User: My target is a PTS EIIB type-3 domain-containing protein: MKTIMLACAGGMSSSLLVTRMKKAMVKRNLEFNIFATGADVIPDEYRKTHPEVILIGPQVSYMLAKVKPEVDVPIAVIDSKSYGLMDGEKVLDQALAMM

The starting binder is this nanobody: QWQLVESGGGLVQAGGSLRLSCTASGFIISRYNFGWYRQTAGNEREWVAFIFIDGETVYADSVKGRFTISRDNAKNTVYLQMNSLKPEDTAVYYCAAIILDDDDDDDDIYLYWGQGTPVTVSS

Co-folded model of the target and the binder:
Amino acid sequence: MKTIMLACAGGMSSSLLVTRMKKAMVKRNLEFNIFATGADVIPDEYRKTHPEVILIGPQVSYMLAKVKPEVDVPIAVIDSKSYGLMDGEKVLDQALAMM
Amino acid sequence: QWQLVESGGGLVQAGGSLRLSCTASGFIISRYNFGWYRQTAGNEREWVAFIFIDGETVYADSVKGRFTISRDNAKNTVYLQMNSLKPEDTAVYYCAAIILDDDDDDDDIYLYWGQGTPVTVSS
Repeated sequence: MKTIMLACAGGMSSSLLVTRMKKAMVKRNLEFNIFATGADVIPDEYRKTHPEVILIGPQVSYMLAKVKPEVDVPIAVIDSKSYGLMDGEKVLDQALAMM
Repeated sequence: QWQLVESGGGLVQAGGSLRLSCTASGFIISRYNFGWYRQTAGNEREWVAFIFIDGETVYADSVKGRFTISRDNAKNTVYLQMNSLKPEDTAVYYCAAIILDDDDDDDDIYLYWGQGTPVTVSS
């Protein structure tokens, strides 16, 4: 099973976004492991979970440049509008388009 | 009856500042995420900023560093502080409550809009 990893600052917003992405995934009959982790542990979690794609929350967008050399998978900042709307459909679209 | 009323718009010179207010009645703002949008004639509404229930904020790139969204739950009011205004910031500004529907097979997102407050930035 392929993995989508989100790296966020934490809080209720990241949990809700993951839940809404999972609902979109189930509706589309797709199977991914989707989870969120802290921005400070991205390299460790990458080595542990082997994600196909990494999405970074807009509040920790500065981490993109720091992490990109340490991973061999696509990595990008979540679209800020989609994040603010908790638009699980569009964030899932973003992840899938990177694969 | 839900109502959102924007105020604080007007005419200001480039480089100036304005503070927009969005006062809610009929519901409690602390239960919802809120956004500011803006619109010029003939165009779709452009997203500007969001504020979350927990106080987290996100901004469009075009306003980051110049605009600040905030809320005062005691006054049931959301604010947009606009600094270093440019002529391209000229628009009608709308606040919106973001309503998420999680109780069935589909998750829906609805925006409940205010009436708008016009802002003109002259050079």

How does it sit on the target?

Advisor: These structures and outcomes are all computed predictions, untested by experiment. Numbering runs sequentially along each chain, not by an antibody scheme.

The binder's framework Trp47 and CDR2 residues Phe50, Phe52 and Val58 cover the target's surface around Ser80, Lys81, Tyr83, Gly84 and Leu85. In CDR3, Ile98, Leu100 and Ile109 lie along target Leu85 to Asp87, while the binder's Asp102 and Asp107 form salt bridges with target Arg20 and Lys23, respectively. Each step makes replacements in the parent sequence, meaning the best binder so far.

User: Tell me whether Tyr59→His + Asp108→Lys affects binding.

Advisor: It seems to: predicted binding weakens sharply. In the parent sequence, Tyr59 in CDR2 only grazes target Ser80, and Asp108 in CDR3 grazes target Arg20. The variant cannot be placed reliably. Lysine might be repelled by the arginine, but such faint contacts explain little.

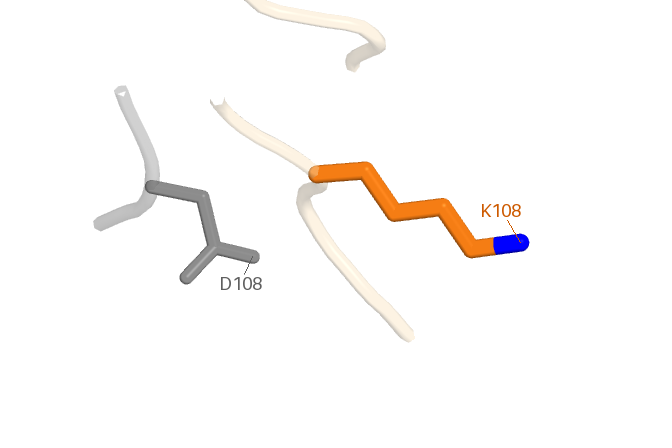
Asp108→Lys overlaid on the parent pose, old side chain gray and new orange; target residues, otherwise blue, are too distant to appear. In every panel, a dashed line is a polar contact in that particular model; a bond that most other predictions lack is treated as absent in the text.

User: Does Ile99→Asp + Asp108→Glu give the target a stronger partner?

Advisor: No, a weaker one is predicted. CDR3 position 99 has no lasting contact either way, and position 108 still just brushes target Arg20. Binder Leu100 gains target Leu16, but Phe50 loses target Lys81 and Ile98 loses target Leu85, suggesting an indirect effect through loop shape.

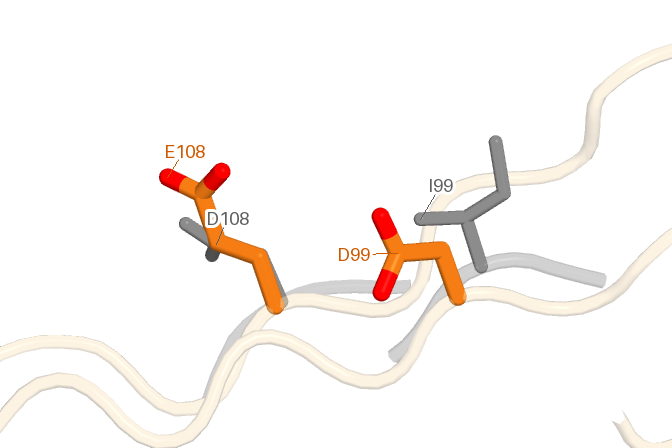
Ile99→Asp + Asp108→Glu, with no target residue near enough to draw.

User: Does Val58→Ala + Leu100→Gly impair binding?

Advisor: Yes, modelled binding is badly impaired. Val58 rests against target Pro58 and Tyr83, and Leu100 against target Arg20 and Met86. With both trimmed, no dependable pose emerges. Lost hydrophobic packing is a likely cause, though neither replacement is isolated.

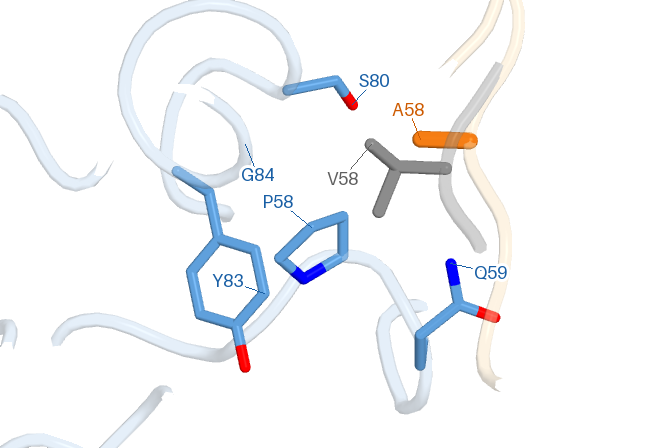
Val58→Ala beside target Pro58, Gln59 and Tyr83.

User: How does Ile109→Glu affect the thermodynamic favourability of binding?

Advisor: It is predicted to go down. Isoleucine lies against target Leu85 and Asp87, whereas glutamate holds no steady contact. The binder shifts, with Trp47 moving from target Ser80 and Lys81 to Gly84. A carboxylate probably fits poorly beside a leucine and another acid.

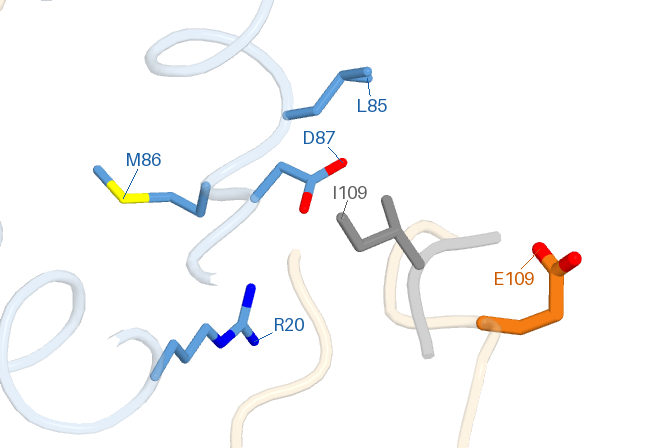
Ile109→Glu near target Leu85, Met86 and Asp87.

User: Tell me whether Phe50→Pro + Asp108→Glu changes binding.

Advisor: It appears to: computed binding is far weaker. The Phe50 ring covers target Lys81, Gly84 and Leu85, while Asp108 is peripheral. The variant has no trustworthy placement. Proline removes the aromatic surface and may distort the strand, making it the likelier cause.

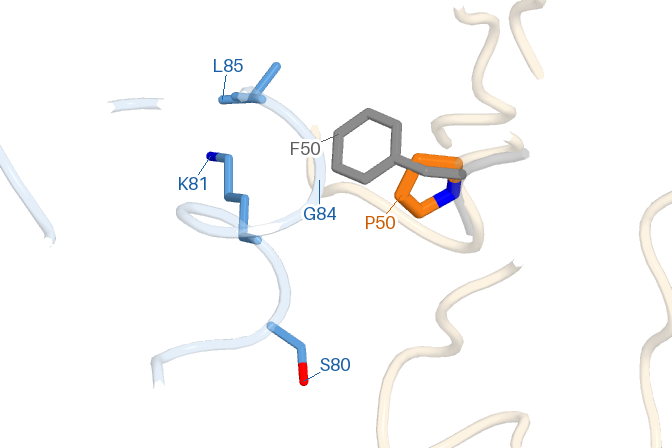
Phe50→Pro overlaid on the parent pose, by target Lys81, Gly84 and Leu85.

User: Could you check whether Thr57→Tyr + Asp102→Gln makes a stronger partner?

Advisor: It makes an equivalent one in the predictions, so the parent sequence stays. Position 57 loses its backbone hydrogen bond to target Gln59. Position 102 keeps its backbone bond to target Lys23 but gives up the salt bridge to target Arg20, which therefore seems dispensable.

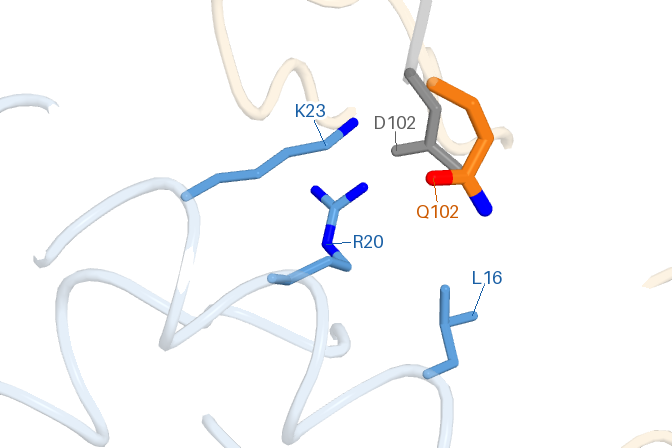
Asp102→Gln near target Leu16, Arg20 and Lys23.

User: Does Glu56→Gln + Val58→Leu impair binding?

Advisor: No, it improves predicted binding, and both replacements enter the parent sequence. Position 56 trades hydrogen bonds with target Ser13 and Tyr83 for one with target Gln59. Leu58 keeps target Pro58 and meets target Gln59 and Ser80 instead of Tyr83. Removing a charge or adding hydrophobic bulk could each help; this step cannot separate them.

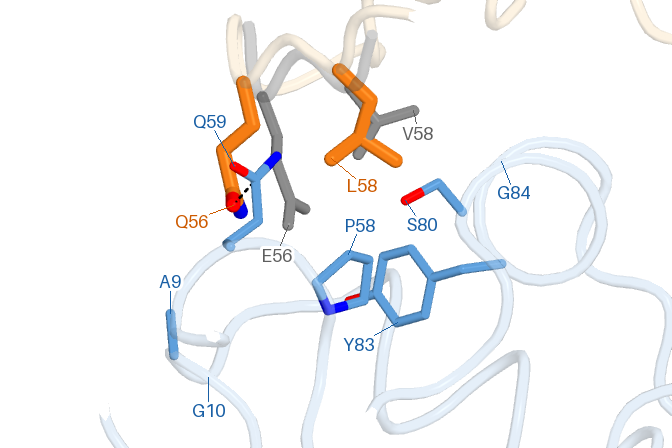
Glu56→Gln + Val58→Leu among target Pro58, Gln59, Ser80 and Tyr83.

User: What does Leu100→Val + Ile109→Tyr do to the favourability of binding?

Advisor: It falls steeply in the model. Valine gives up leucine's packing against target Arg20 and Met86, only skimming target Leu16 and Arg20. Tyr109 retains target Leu85 and Asp87 and adds a hydrogen bond to the latter. Valine's shorter reach may be responsible, though tyrosine's bulk could contribute.

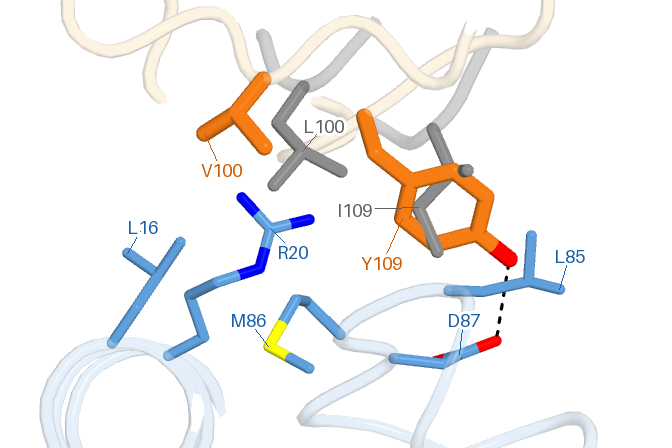
Leu100→Val + Ile109→Tyr by target Arg20, Leu85, Met86 and Asp87.

User: Tell me whether Thr57→Tyr + Leu58→Arg affects binding.

Advisor: It seems to: expected binding weakens greatly. Thr57 bonds through its backbone to target Gln59, and Leu58 nestles against target Pro58, but the variant finds no convincing pose. Since Tyr57 is tolerated in an earlier pairing, suspicion falls on putting charged arginine into leucine's packing site.

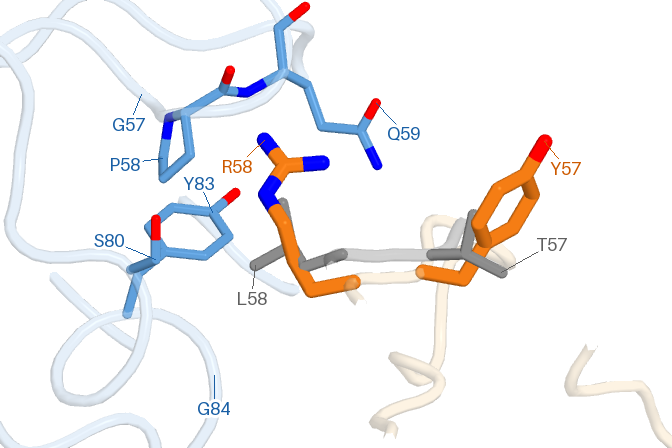
Thr57→Tyr + Leu58→Arg near target Pro58, Gln59, Ser80 and Tyr83.

User: Does Phe52→Leu give the target a stronger partner?

Advisor: Yes, a much stronger one is predicted, and it becomes the parent sequence. Leucine keeps the ring's contacts with target Tyr83 and Gly84 but leaves target Ser13, which now hydrogen-bonds to binder Asp54. Binder Asn33 bonds to the backbone of target Gly84, and Leu58 reaches target Tyr83, although Gln56 loses its hydrogen bond to target Gln59. The smaller side chain plausibly lets its neighbours settle closer.

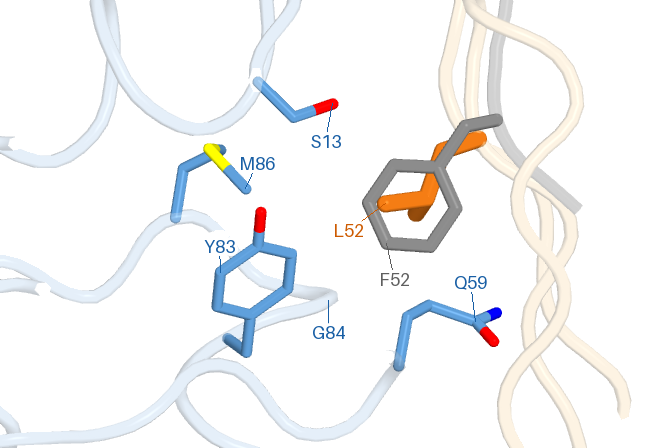
Phe52→Leu beside target Ser13, Tyr83 and Gly84.

User: Does Asp107→Gln impair binding?

Advisor: No; predicted binding is left intact, and the parent sequence stands. Glutamine still leans on target Arg20 and Lys23. It exchanges the salt bridge to that lysine for a hydrogen bond to the arginine's backbone, perhaps an even trade.

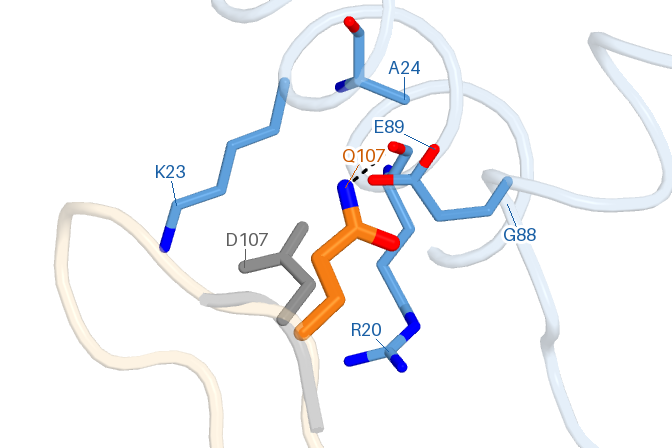
Asp107→Gln by target Arg20 and Lys23.

User: How is the favourability of binding affected by Asp54→Ser + Leu100→Glu?

Advisor: A large drop is predicted. Ser54 loses aspartate's hydrogen bonds to target Ser13. Glu100 forms a salt bridge with target Arg20 but lacks leucine's contact with target Met86, and binder Leu52 and Leu58 also lose some packing. The new charge pair apparently cannot repay these losses.

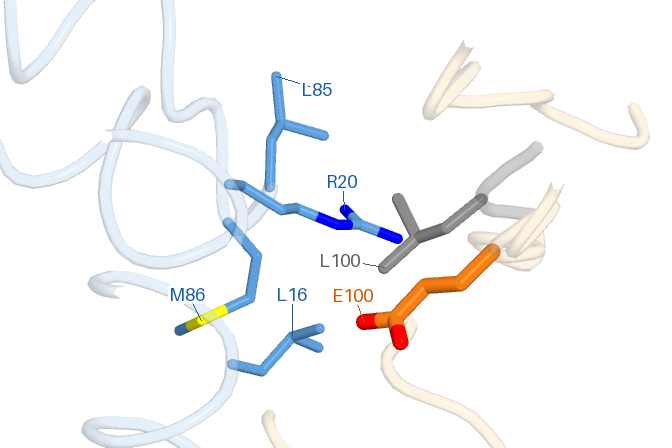
Leu100→Glu among target Leu16, Arg20, Leu85 and Met86.

User: Tell me whether Asp54→Thr alone affects binding.

Advisor: It seems to: modelled binding weakens. Aspartate bonds to both the backbone and side chain of target Ser13, which threonine hardly reaches. This single replacement suggests that a short hydroxyl side chain cannot stand in for the carboxylate.

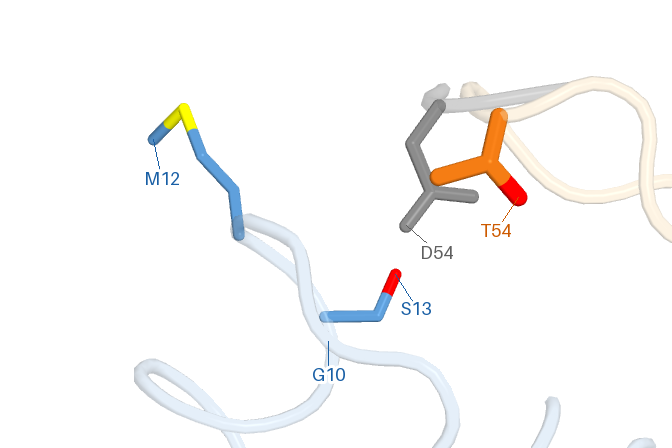
Asp54→Thr near target Gly10, Met12 and Ser13.

User: Could you check whether Asp54→Leu + Asp107→Asn makes a stronger partner?

Advisor: It is predicted to make a weaker one. Leucine's side chain cannot hydrogen-bond to target Ser13 and merely brushes target Gly11 and Met12. Asn107 swaps the salt bridge for hydrogen bonds with target Arg20, much as the tolerated glutamine does, so position 54 is the likelier cause.

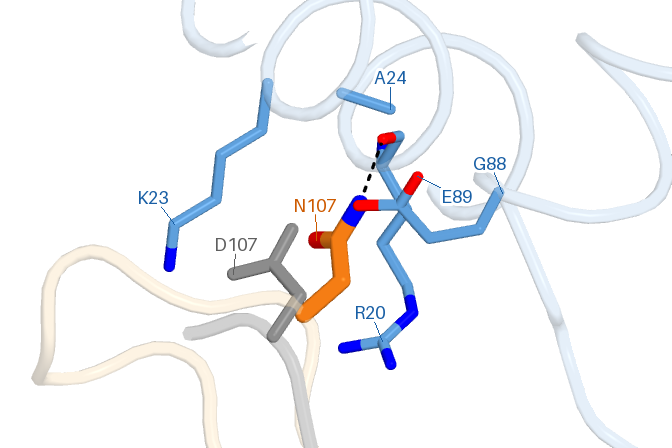
Asp107→Asn beside target Arg20, Lys23 and Ala24.

User: Does Asp107→Thr impair binding?

Advisor: No; computed binding is about the same, and the replacement is not kept. Threonine touches target Lys23 without the salt bridge, and position 107 now hydrogen-bonds to target Arg20, Lys27 and Glu89. This polar patch seems to offer interchangeable partners.

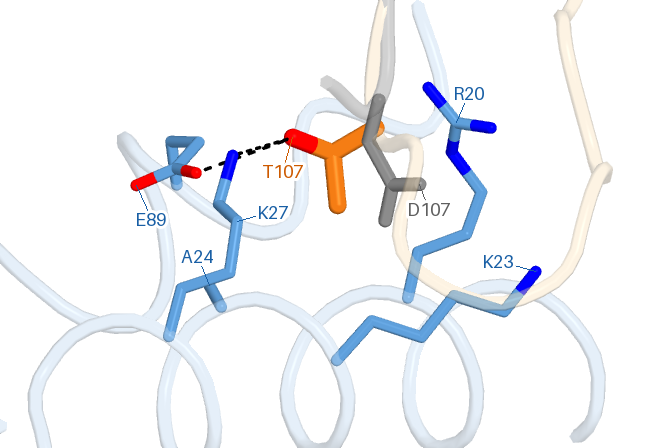
Asp107→Thr among target Arg20, Lys23, Lys27 and Glu89.

User: How does Leu100→Tyr affect the favourability of binding?

Advisor: It is essentially unaffected in the predictions, so leucine stays. Tyrosine preserves the contacts with target Arg20 and Met86, adds target Leu16 and Leu85, and bonds to the latter's backbone. Binder Asn33 loses its bond to target Gly84, possibly offsetting those gains.

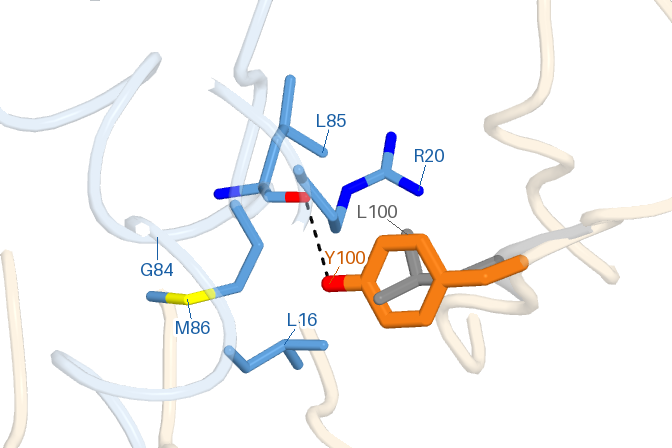
Leu100→Tyr against target Leu16, Arg20, Leu85 and Met86.

User: Which design comes out best overall?

Advisor: The one carrying Phe52→Leu + Glu56→Gln + Val58→Leu, with a confidently modelled interface and far better predicted binding than the start: QWQLVESGGGLVQAGGSLRLSCTASGFIISRYNFGWYRQTAGNEREWVAFILIDGQTLYADSVKGRFTISRDNAKNTVYLQMNSLKPEDTAVYYCAAIILDDDDDDDDIYLYWGQGTPVTVSS

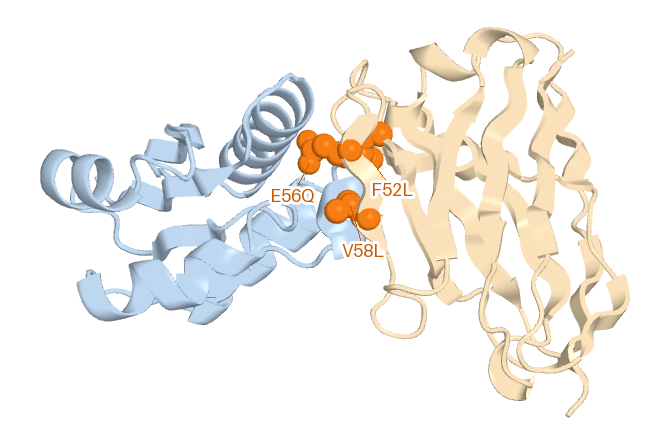
The final complex, target pale blue and binder pale orange, with side chains that differ from the start as orange spheres.

User: What does this target want from a binder?

Advisor: The predictions favor hydrophobic cover over target Pro58 and Tyr83 to Met86. In the binder's CDR2, that means keeping Phe50, using leucine rather than phenylalanine at 52, and pairing Leu58 with Gln56, while Asp54 supplies hydrogen bonds to target Ser13. In CDR3, they favor isoleucine at 109 and leucine or tyrosine at 100, long enough to reach target Met86. The salt bridges at binder positions 102 and 107 appear replaceable by neutral polar side chains.

They argue against glutamate at 109 and against giving up Asp54. From paired replacements only, they also disfavor proline at 50 and small or charged side chains at 58 and 100.